Designing a helical binder for calmodulin-like protein 3

Calmodulin-like protein 3, a relative of the calcium sensor calmodulin, presents two kinds of chemistry side by side. Greasy patches rich in methionine and phenylalanine lie among acidic residues, so a binder has to cover the nonpolar surface while accommodating the negative charge around it.

Target sequence: MADTLTEEQVAEFQEAFSLFDKDGDGSITTKELGTVMRSLGQNPTESELQDMINEVDADGNGNIDFPEFLAMMAKKMKEADSDDEIREAFKVFDKDGNGFISAAELRHVMTNLGEKLTDEEVDEMIREADIDGDGQINYEEFVTMMAGGGPGGK

The starting design is a 91-residue minibinder with three helices: SLELALLFAILYYRIAMRRLRRVEREIDREEERGADPEEIRRKYARLRWHKLYYSVIAVRFLMDLLREIGATRREMRRMRRRLIRAMERIR

Predicted structure:
């Protein structure tokens, strides 16, 4: 069930999966998976790689089933676009639960996530989200805007 | 497994960032063509909000997967740190 993805998203997932499946036979070996994991900065053991393959092997034949992989990713991407998920994510920003996000709270979350923006860039983010100019972010309106725009949307 | 959950979260973030980089290049081209500087500034600010949002979502995705497989709190913290480092490389 991949009909909730755009054609571009399907192509991106297919390209990623094809790098794993260099033989084109629909199977992914521990060697291929290991190569991809290392390119992502990870260093799994052979046993861990085998466990990964066994977990996604729907047929018991040592293959990762691309339709199931695509369905799982499509489901997660659809959930990420939901209003509920956007609101849950931004509750991390609003530590005191008052419905507003301060600049200090925004900077704290950025630090926790390894985002490295200048003070000027952060100030610009706040100005764009701060509809009434009070220096705090009404995240409810921002959450609505984020849900309507989608990934990469203006 | 812990490693599979990490792989899925990393791939999710990578795909999201690839999309946002295309948007960034479009804004860069508009700026080169002399678009209104205030409009350009607003577009970059919105792009930064989306980049931050997808970092948050990737972490939440990982945490949800780890909870489903019964990961301990210590395992979850370790895997979170690994995801953040991977996201820093992708940015």
């Amino acid at each position: 069930m991949a009909d909730t993805l755009t054609e571009e998203q399907v192509a991106e997932f297919q390209e990623a999966f094809s790098l794993f499946d260099k033989d084109g036979d629909g199977s992914i070996t521990t060697k291929e998976l290991g190569t991809v994991m290392r390119s992502l900065g990870q260093n799994p053991t052979e046993s861990e790689l085998q466990d990964m393959i066994n977990e996604v092997d729907a047929d018991g034949n040592g293959n990762i089933d691309f339709p199931e992989f695509l369905a799982m990713m499509a489901k997660k991407m659809k959930e990420a676009d939901s209003d509920d998920e956007i609101r849950e994510a931004f509750k991390v920003f609003d530590k005191d639960g008052n419905g507003f996000i301060s600049a200090a709270e925004l900077r704290h979350v950025m630090t926790n996530l390894g985002e490295k923006l200048t003070d000027e860039e952060v100030d610009e983010m706040i100005r764009e989200a701060d509809i009434d100019g009070d220096g705090q972010i009404n995240y409810e309106e921002f959450v609505t805007m984020m849900a309507g725009g989608g990934p990469g949307g203006k | 497994s812990l490693e599979l959950a990490l792989l899925f979260a990393i791939l999710y973030y990578r795909i999201a960032m690839r999309r946002l980089r295309r948007v960034e290049r479009e804004i860069d081209r508009e700026e080169e063509r002399g678009a209104d500087p205030e409009e350009i500034r607003r577009k970059y600010a919105r792009l930064r909000w989306h980049k931050l949002y997808y970092s948050v979502i990737a972490v939440r995705f990982l945490m949800d997967l780890l909870r489903e497989i019964g990961a301990t709190r210590r395992e979850m913290r370790r895997m979170r740190r690994r995801l953040i480092r991977a996201m820093e490389r992708i940015r």

All structures and outcomes here are computed from models of the interface, and none has been measured. Mutations always refer to the binder, and each variant is compared with the baseline, the best design up to that point.

1. What does p.Met87Tyr + p.Arg91Phe do near the binder's C-terminus? Result: predicted binding is reduced, and the baseline stays. Binder Met87 only grazes target Leu113, but Arg91 hydrogen-bonds to the backbone of target Leu113 and Gly114 and forms a salt bridge with Glu115. Phenylalanine can do neither, which may explain the loss, though the variant cannot be placed reliably enough to tell.

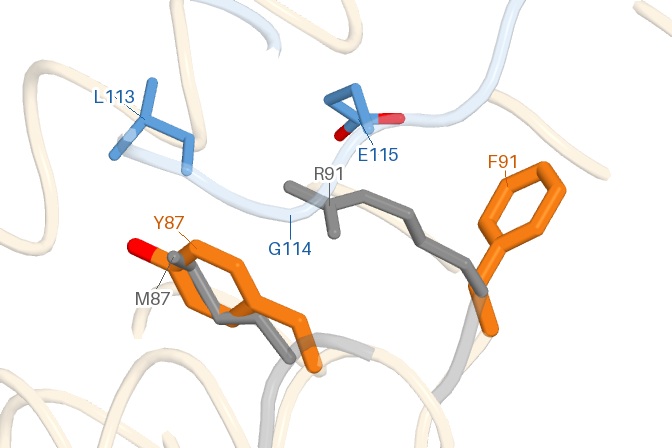
The p.Met87Tyr + p.Arg91Phe sites near target Leu113, Gly114 and Glu115, with old side chains in gray, new ones in orange and target residues in blue. Each close-up shows one of several predicted models, with close polar atoms joined by dashes; the text goes by what most predictions agree on, which may be fewer bonds.

2. How does p.Val23Ala + p.Glu88Asp, shortening side chains in helices 1 and 3, fare? Result: the pair is predicted to be neutral and is not kept. Position 23 loses a faint contact with target Gly152, position 88 draws back from target Gly114, and binder Arg91 loses its hydrogen bond to that glycine. These peripheral contacts appear to contribute little.

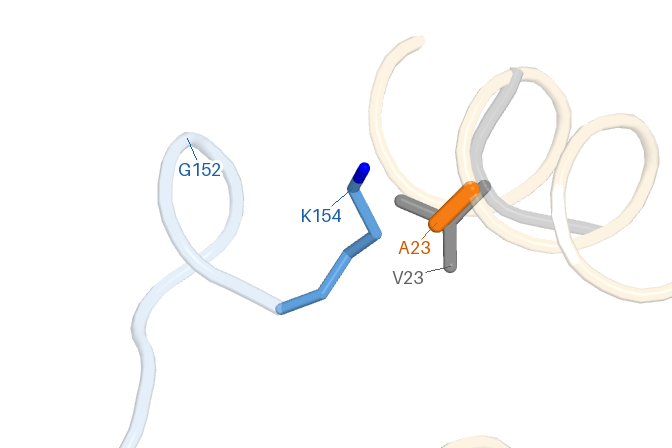
The p.Val23Ala site with target Gly152 and Lys154.

3. What happens with p.Tyr53Val + p.Arg89Ala, in helices 2 and 3? Result: predicted binding is essentially unchanged, as is the baseline. Binder Tyr53 hydrogen-bonds to the backbone of target Ala80 and lies against Ile86, Ala89 and Met146. Valine keeps only target Met146 but adds Phe142, so the new nonpolar contact may compensate. Binder Arg89 has only marginal contacts to lose.

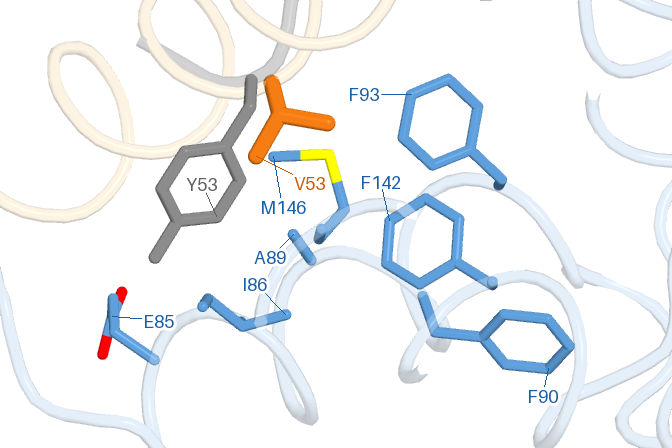
The p.Tyr53Val site with target Ile86, Ala89, Phe142 and Met146.

4. What about p.Arg41Ala + p.Leu52Asn + p.Arg60Pro + p.Met87Phe, mostly in helix 2? Result: the variant ranks far worse and is dropped. No dependable bound model emerges, so the causes are inferred. Asparagine puts a polar amide where binder Leu52 meets target Phe93 and Met110. Proline removes the salt bridge from binder Arg60 to target Glu85 and may distort the helix. Positions 41 and 87 scarcely reach the target in the baseline.

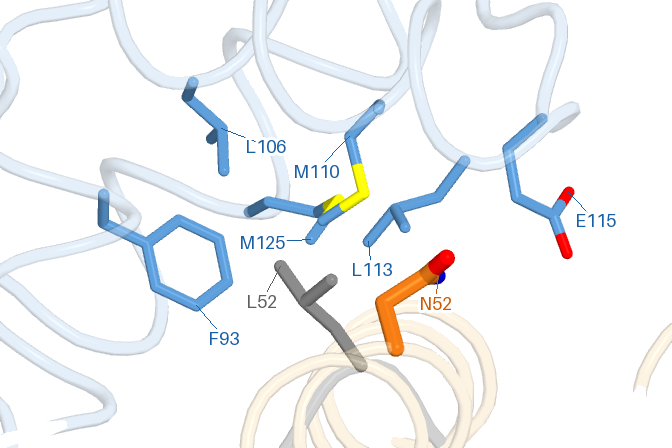
The p.Leu52Asn site with target Phe93, Met110 and Glu115.

5. How does helix 2 respond to p.Lys51Trp + p.Tyr53Val + p.Arg60Val? Result: the predicted effect is strongly negative, with no trustworthy placement, and the baseline holds. Val53 is tolerated in variant 3, so suspicion falls on the other mutations or the combination. Binder Lys51, at the fringe of target Glu115, becomes a bulky ring, and the bridge from binder Arg60 to target Glu85 is again impossible.

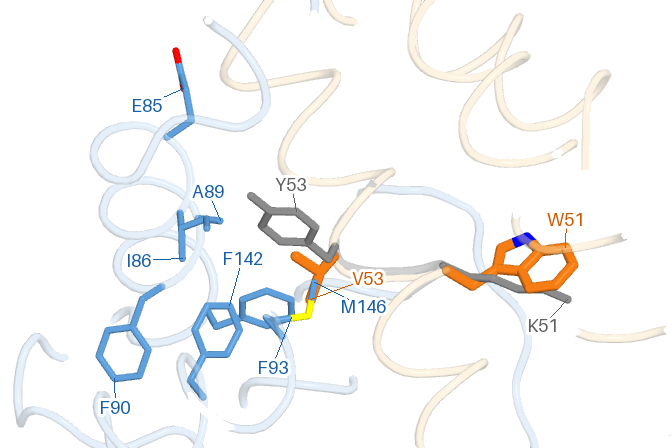
Close-up of p.Lys51Trp + p.Tyr53Val, with target Glu85, Ile86, Phe142 and Met146.

6. What follows from p.Phe8Ile + p.Ile15His + p.Arg48Leu + p.Val56Ala, across helices 1 and 2? Result: it comes out far behind in the prediction and is discarded. Leucine cannot reproduce binder Arg48's salt bridges with target Glu121 and Glu124. The other mutations alter nonpolar contacts with target Met72 (position 8), Phe13 (position 15), and Ala89 and Phe93 (position 56). The modelled complex is too uncertain to apportion blame.

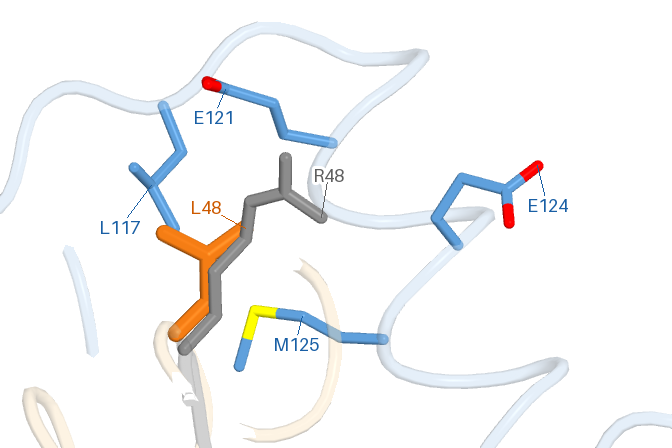
The p.Arg48Leu site with target Leu117, Glu121, Glu124 and Met125.

7. What does p.Tyr12Phe + p.Tyr13Phe + p.Arg18Ala do to helix 1? Result: it ranks about level with the baseline, which stays. Without its hydroxyl, the ring at position 12 keeps target Met77 and trades Met73 for Lys76 and Ala80. Positions 13 and 18 lose only glancing contacts with target glutamates. Elsewhere, binder Arg19 gains a salt bridge to target Asp81 while binder Arg22 loses one to target Glu8, a plausibly even exchange.

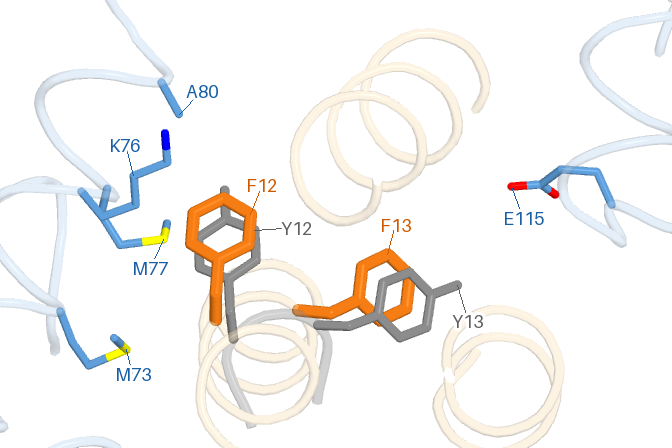
The p.Tyr12Phe + p.Tyr13Phe sites with target Met73, Lys76, Met77, Ala80 and Glu115.

8. And p.Leu11Phe + p.Arg18Asn + p.Val59Phe, in helices 1 and 2? Result: the predicted effect is neutral, and nothing carries forward. Binder Phe11 keeps target Phe69 and exchanges Phe20 for Ala16 and Leu40. Binder Phe59 settles against target Leu113, while Asn18 makes no lasting contact. The rings seem to fit, without a net advantage.

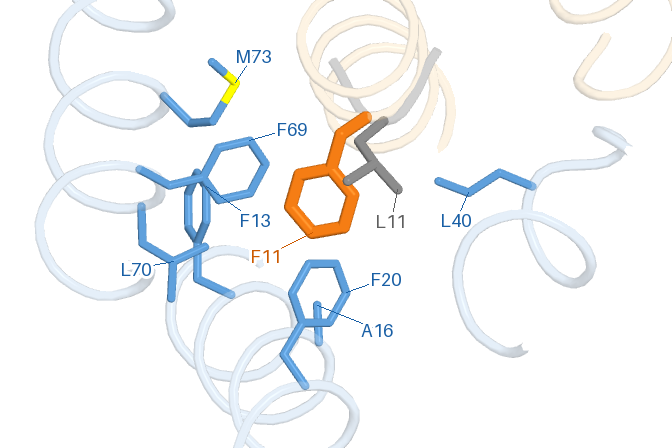
The p.Leu11Phe site with target Ala16, Phe20, Leu40 and Phe69.

9. Where does p.Arg41His + p.Arg46Tyr + p.Leu52Tyr + p.Ile84Val, in helices 2 and 3, land? Result: it ranks worse and is set aside. Position 46 loses its salt bridge with target Glu128, and binder Arg48 loses its bridge to target Glu121. Binder Tyr52 leaves target Phe93 and reaches Leu117 and Met125, while positions 41 and 84 change little. Lost charge pairing and a poorly seated ring are both plausible causes.

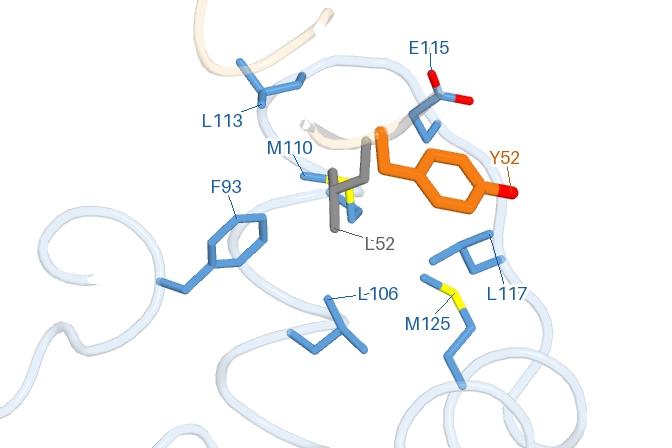
The p.Leu52Tyr site with target Phe93, Met110, Leu117 and Met125.

10. What comes of p.Tyr12Phe + p.Ile15Leu + p.Ile57Val + p.Phe61Trp, in helices 1 and 2? Result: predicted binding is improved, and all four mutations enter the baseline. Binder Phe12 sits as in variant 7, and Leu15 adds target Glu12 and Met77 to its Phe13 contact. Binder Val57 and Trp61 keep their target neighbors, Glu85 and Lys76, and binder Arg60 now reaches target Val92. Better overall packing is a reasonable reading, but no mutation is isolated.

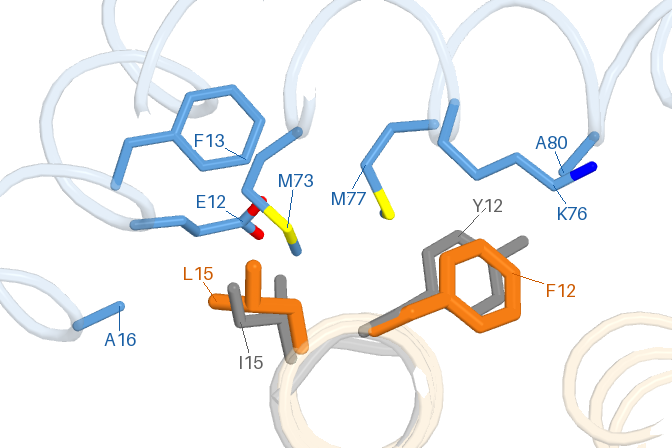
The p.Tyr12Phe + p.Ile15Leu sites with target Glu12, Phe13, Lys76, Met77 and Ala80.

11. How does p.Arg80Lys + p.Arg91Gln, in helix 3 and the tail, compare? Result: it is predicted to be deleterious and is not adopted. Binder Gln91 hydrogen-bonds to target Glu115 but loses the salt bridge and both backbone hydrogen bonds. Position 80 gives up only faint contacts. Together with variant 1, this suggests that arginine's charge and multiple donors matter at position 91.

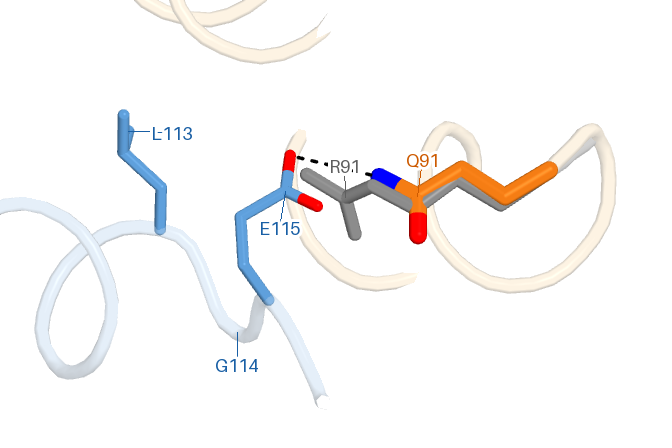
The p.Arg91Gln site with target Leu113, Gly114 and Glu115.

12. What does p.Ile69Arg do on its own in helix 2? Result: it comes out ahead in the prediction and joins the baseline. Binder Ile69 has no consistent target contact, whereas the longer, positively charged arginine forms a salt bridge with target Glu55. This lone mutation earns the credit, probably through that bridge, even though binder Arg22 slips off target Glu8.

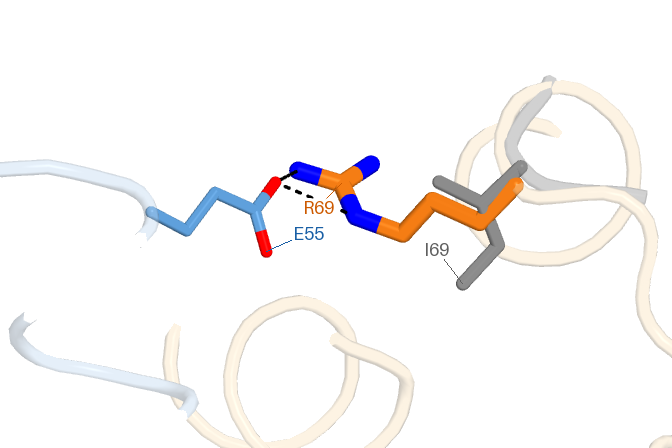
The p.Ile69Arg site with target Glu55.

13. What if p.Leu15Ile restores the starting residue in helix 1? Result: predicted binding is about the same, so binder Leu15 stays. In this background, both isomers lie against target Phe13, Met73 and Met77. The patch seems indifferent to where the side chain branches, suggesting that the gain in variant 10 owes more to its other mutations.

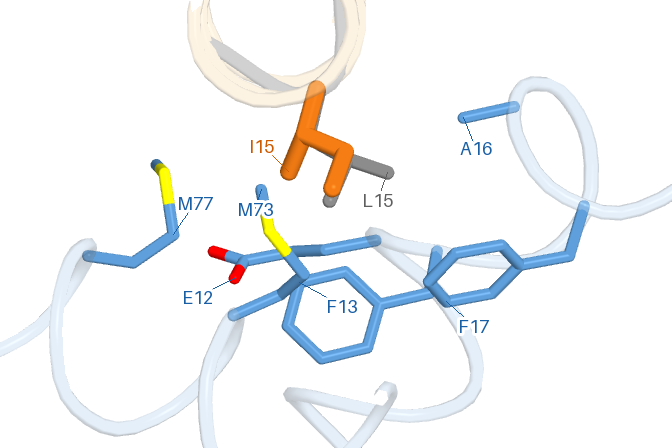
The p.Leu15Ile site with target Phe13, Met73 and Met77.

14. How does p.Phe8Met + p.Leu52Ala, in helices 1 and 2, perform? Result: the predicted effect is positive, and both mutations carry forward. Binder Met8 keeps target Met72 but loses Phe69, and binder Ala52 keeps target Phe93 and Met110 but loses Glu115. Nearby, binder Arg46 gains target Met145, and binder Trp49 trades target Phe93 for Met146. Less bulk may let the helices settle better. A preference for small and nonpolar at position 52 would also fit the asparagine and tyrosine variants, though none tests it alone.

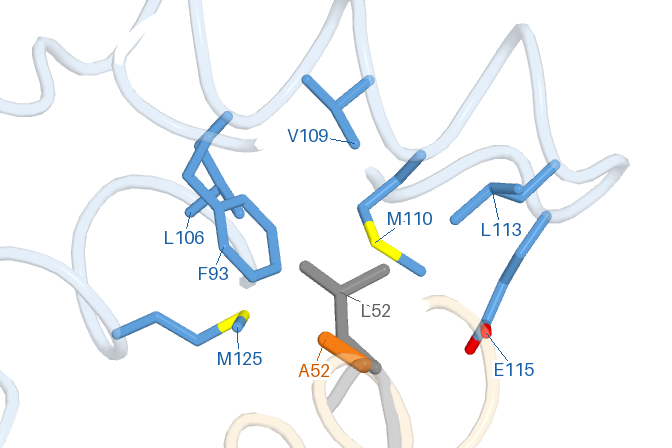
The p.Leu52Ala site with target Phe93, Met110 and Glu115.

15. What is the effect of p.Glu3Trp + p.Arg18Ala + p.Arg19Pro in helix 1? Result: the variant ranks better and becomes the baseline. Binder Glu3 sits close to target Glu48, like charge against like charge. Tryptophan removes that repulsion, hydrogen-bonds to the same glutamate, keeps target Met52 and adds Met37, Gln42 and Pro44. Binder Ala18 and Pro19 rest against target Glu8 and Gln9, giving up the salt bridges the arginines make in the preceding baseline to target Glu15 and Glu12. Trp3 is the likeliest contributor, but it is not tested separately.

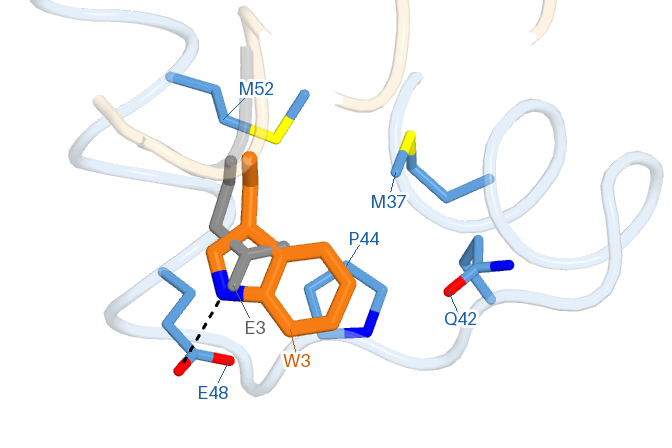
The p.Glu3Trp site with target Met37, Gln42, Pro44, Glu48 and Met52.

16. What does p.Leu7Tyr + p.Arg48Tyr bring to helices 1 and 2? Result: predicted binding is reduced, and the baseline stands. Binder Tyr7 adds target Phe17, Val36, Leu40 and Phe69, but may pay for putting a hydroxyl in so greasy a pocket. Binder Tyr48 replaces salt bridges to target Glu121 and Glu124 with a hydrogen bond to Glu121. As in variant 6, losing this charge accompanies a poorer prediction, here despite broader packing.

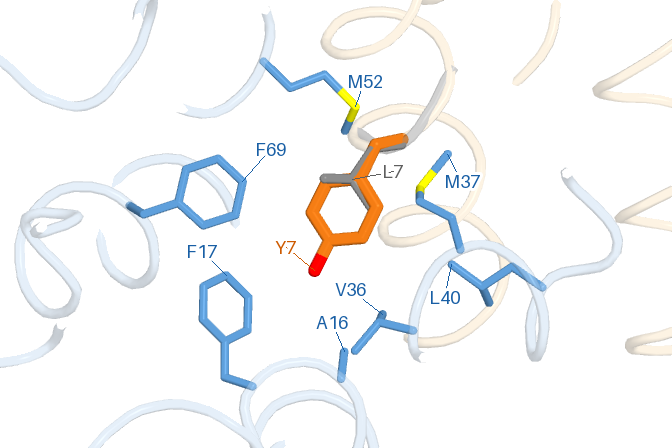
The p.Leu7Tyr site with target Phe17, Val36, Met37, Leu40, Met52 and Phe69.

17. What does p.Arg89Gln change in helix 3? Result: it is predicted to be neutral and is not kept. Binder Arg89 only brushes target Leu40, Gly41 and Gln42, and glutamine makes no persistent contact. With no acidic partner on the target, this arginine appears dispensable, in keeping with variant 3.

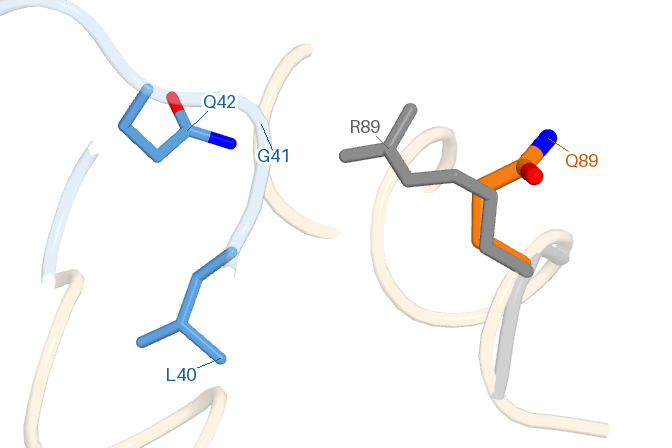
The p.Arg89Gln site with target Leu40, Gly41 and Gln42.

The best design overall is variant 15, which accumulates the mutations of variants 10, 12, 14 and 15. It ranks far better than the start, and its interface is modelled with confidence.

Final sequence: SLWLALLMAILFYRLAMAPLRRVEREIDREEERGADPEEIRRKYARLRWHKAYYSVVAVRWLMDLLRERGATRREMRRMRRRLIRAMERIR

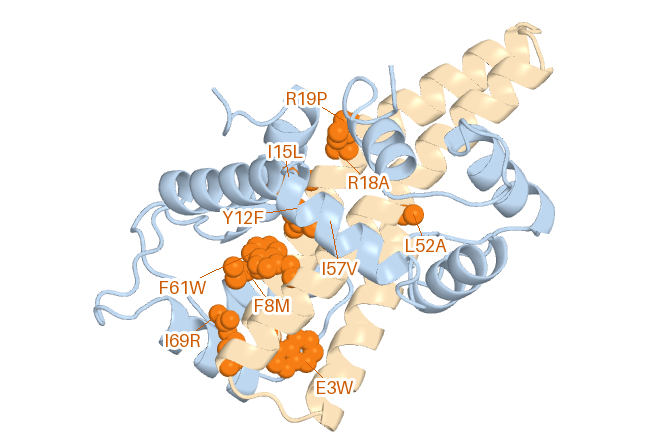
The whole final complex, with the target in pale blue, the binder in pale orange and side chains that differ from the start as orange spheres.

So what does this target want? The predictions favor nonpolar side chains along both main helices. On helix 1, binder Trp3, Leu7, Met8, Leu11, Phe12 and Leu15 cover the methionine-rich surface of the target's N-terminal half, and isoleucine serves equally at position 15. On helix 2, binder Trp49, never mutated here, lies among target Phe93, Leu106, Met125 and Phe142. It is supported by a small residue at binder position 52, tyrosine or valine at 53, and valine at 56.

Around that core, the predictions favor arginine where it can reach a target acid: binder position 46 with Glu128, 48 with Glu121 and Glu124, 60 with Glu85 and Glu88, 69 with Glu55, and 91 with Glu115. Only position 69 is tested alone, and the bridges from positions 18 and 19 appear expendable. The predictions argue against removing the other paired arginines, placing an acid beside target Glu48, putting proline in the middle of helix 2, and introducing polar or bulky residues at binder position 52. Extra contacts are not enough if they come at the cost of well-matched chemistry.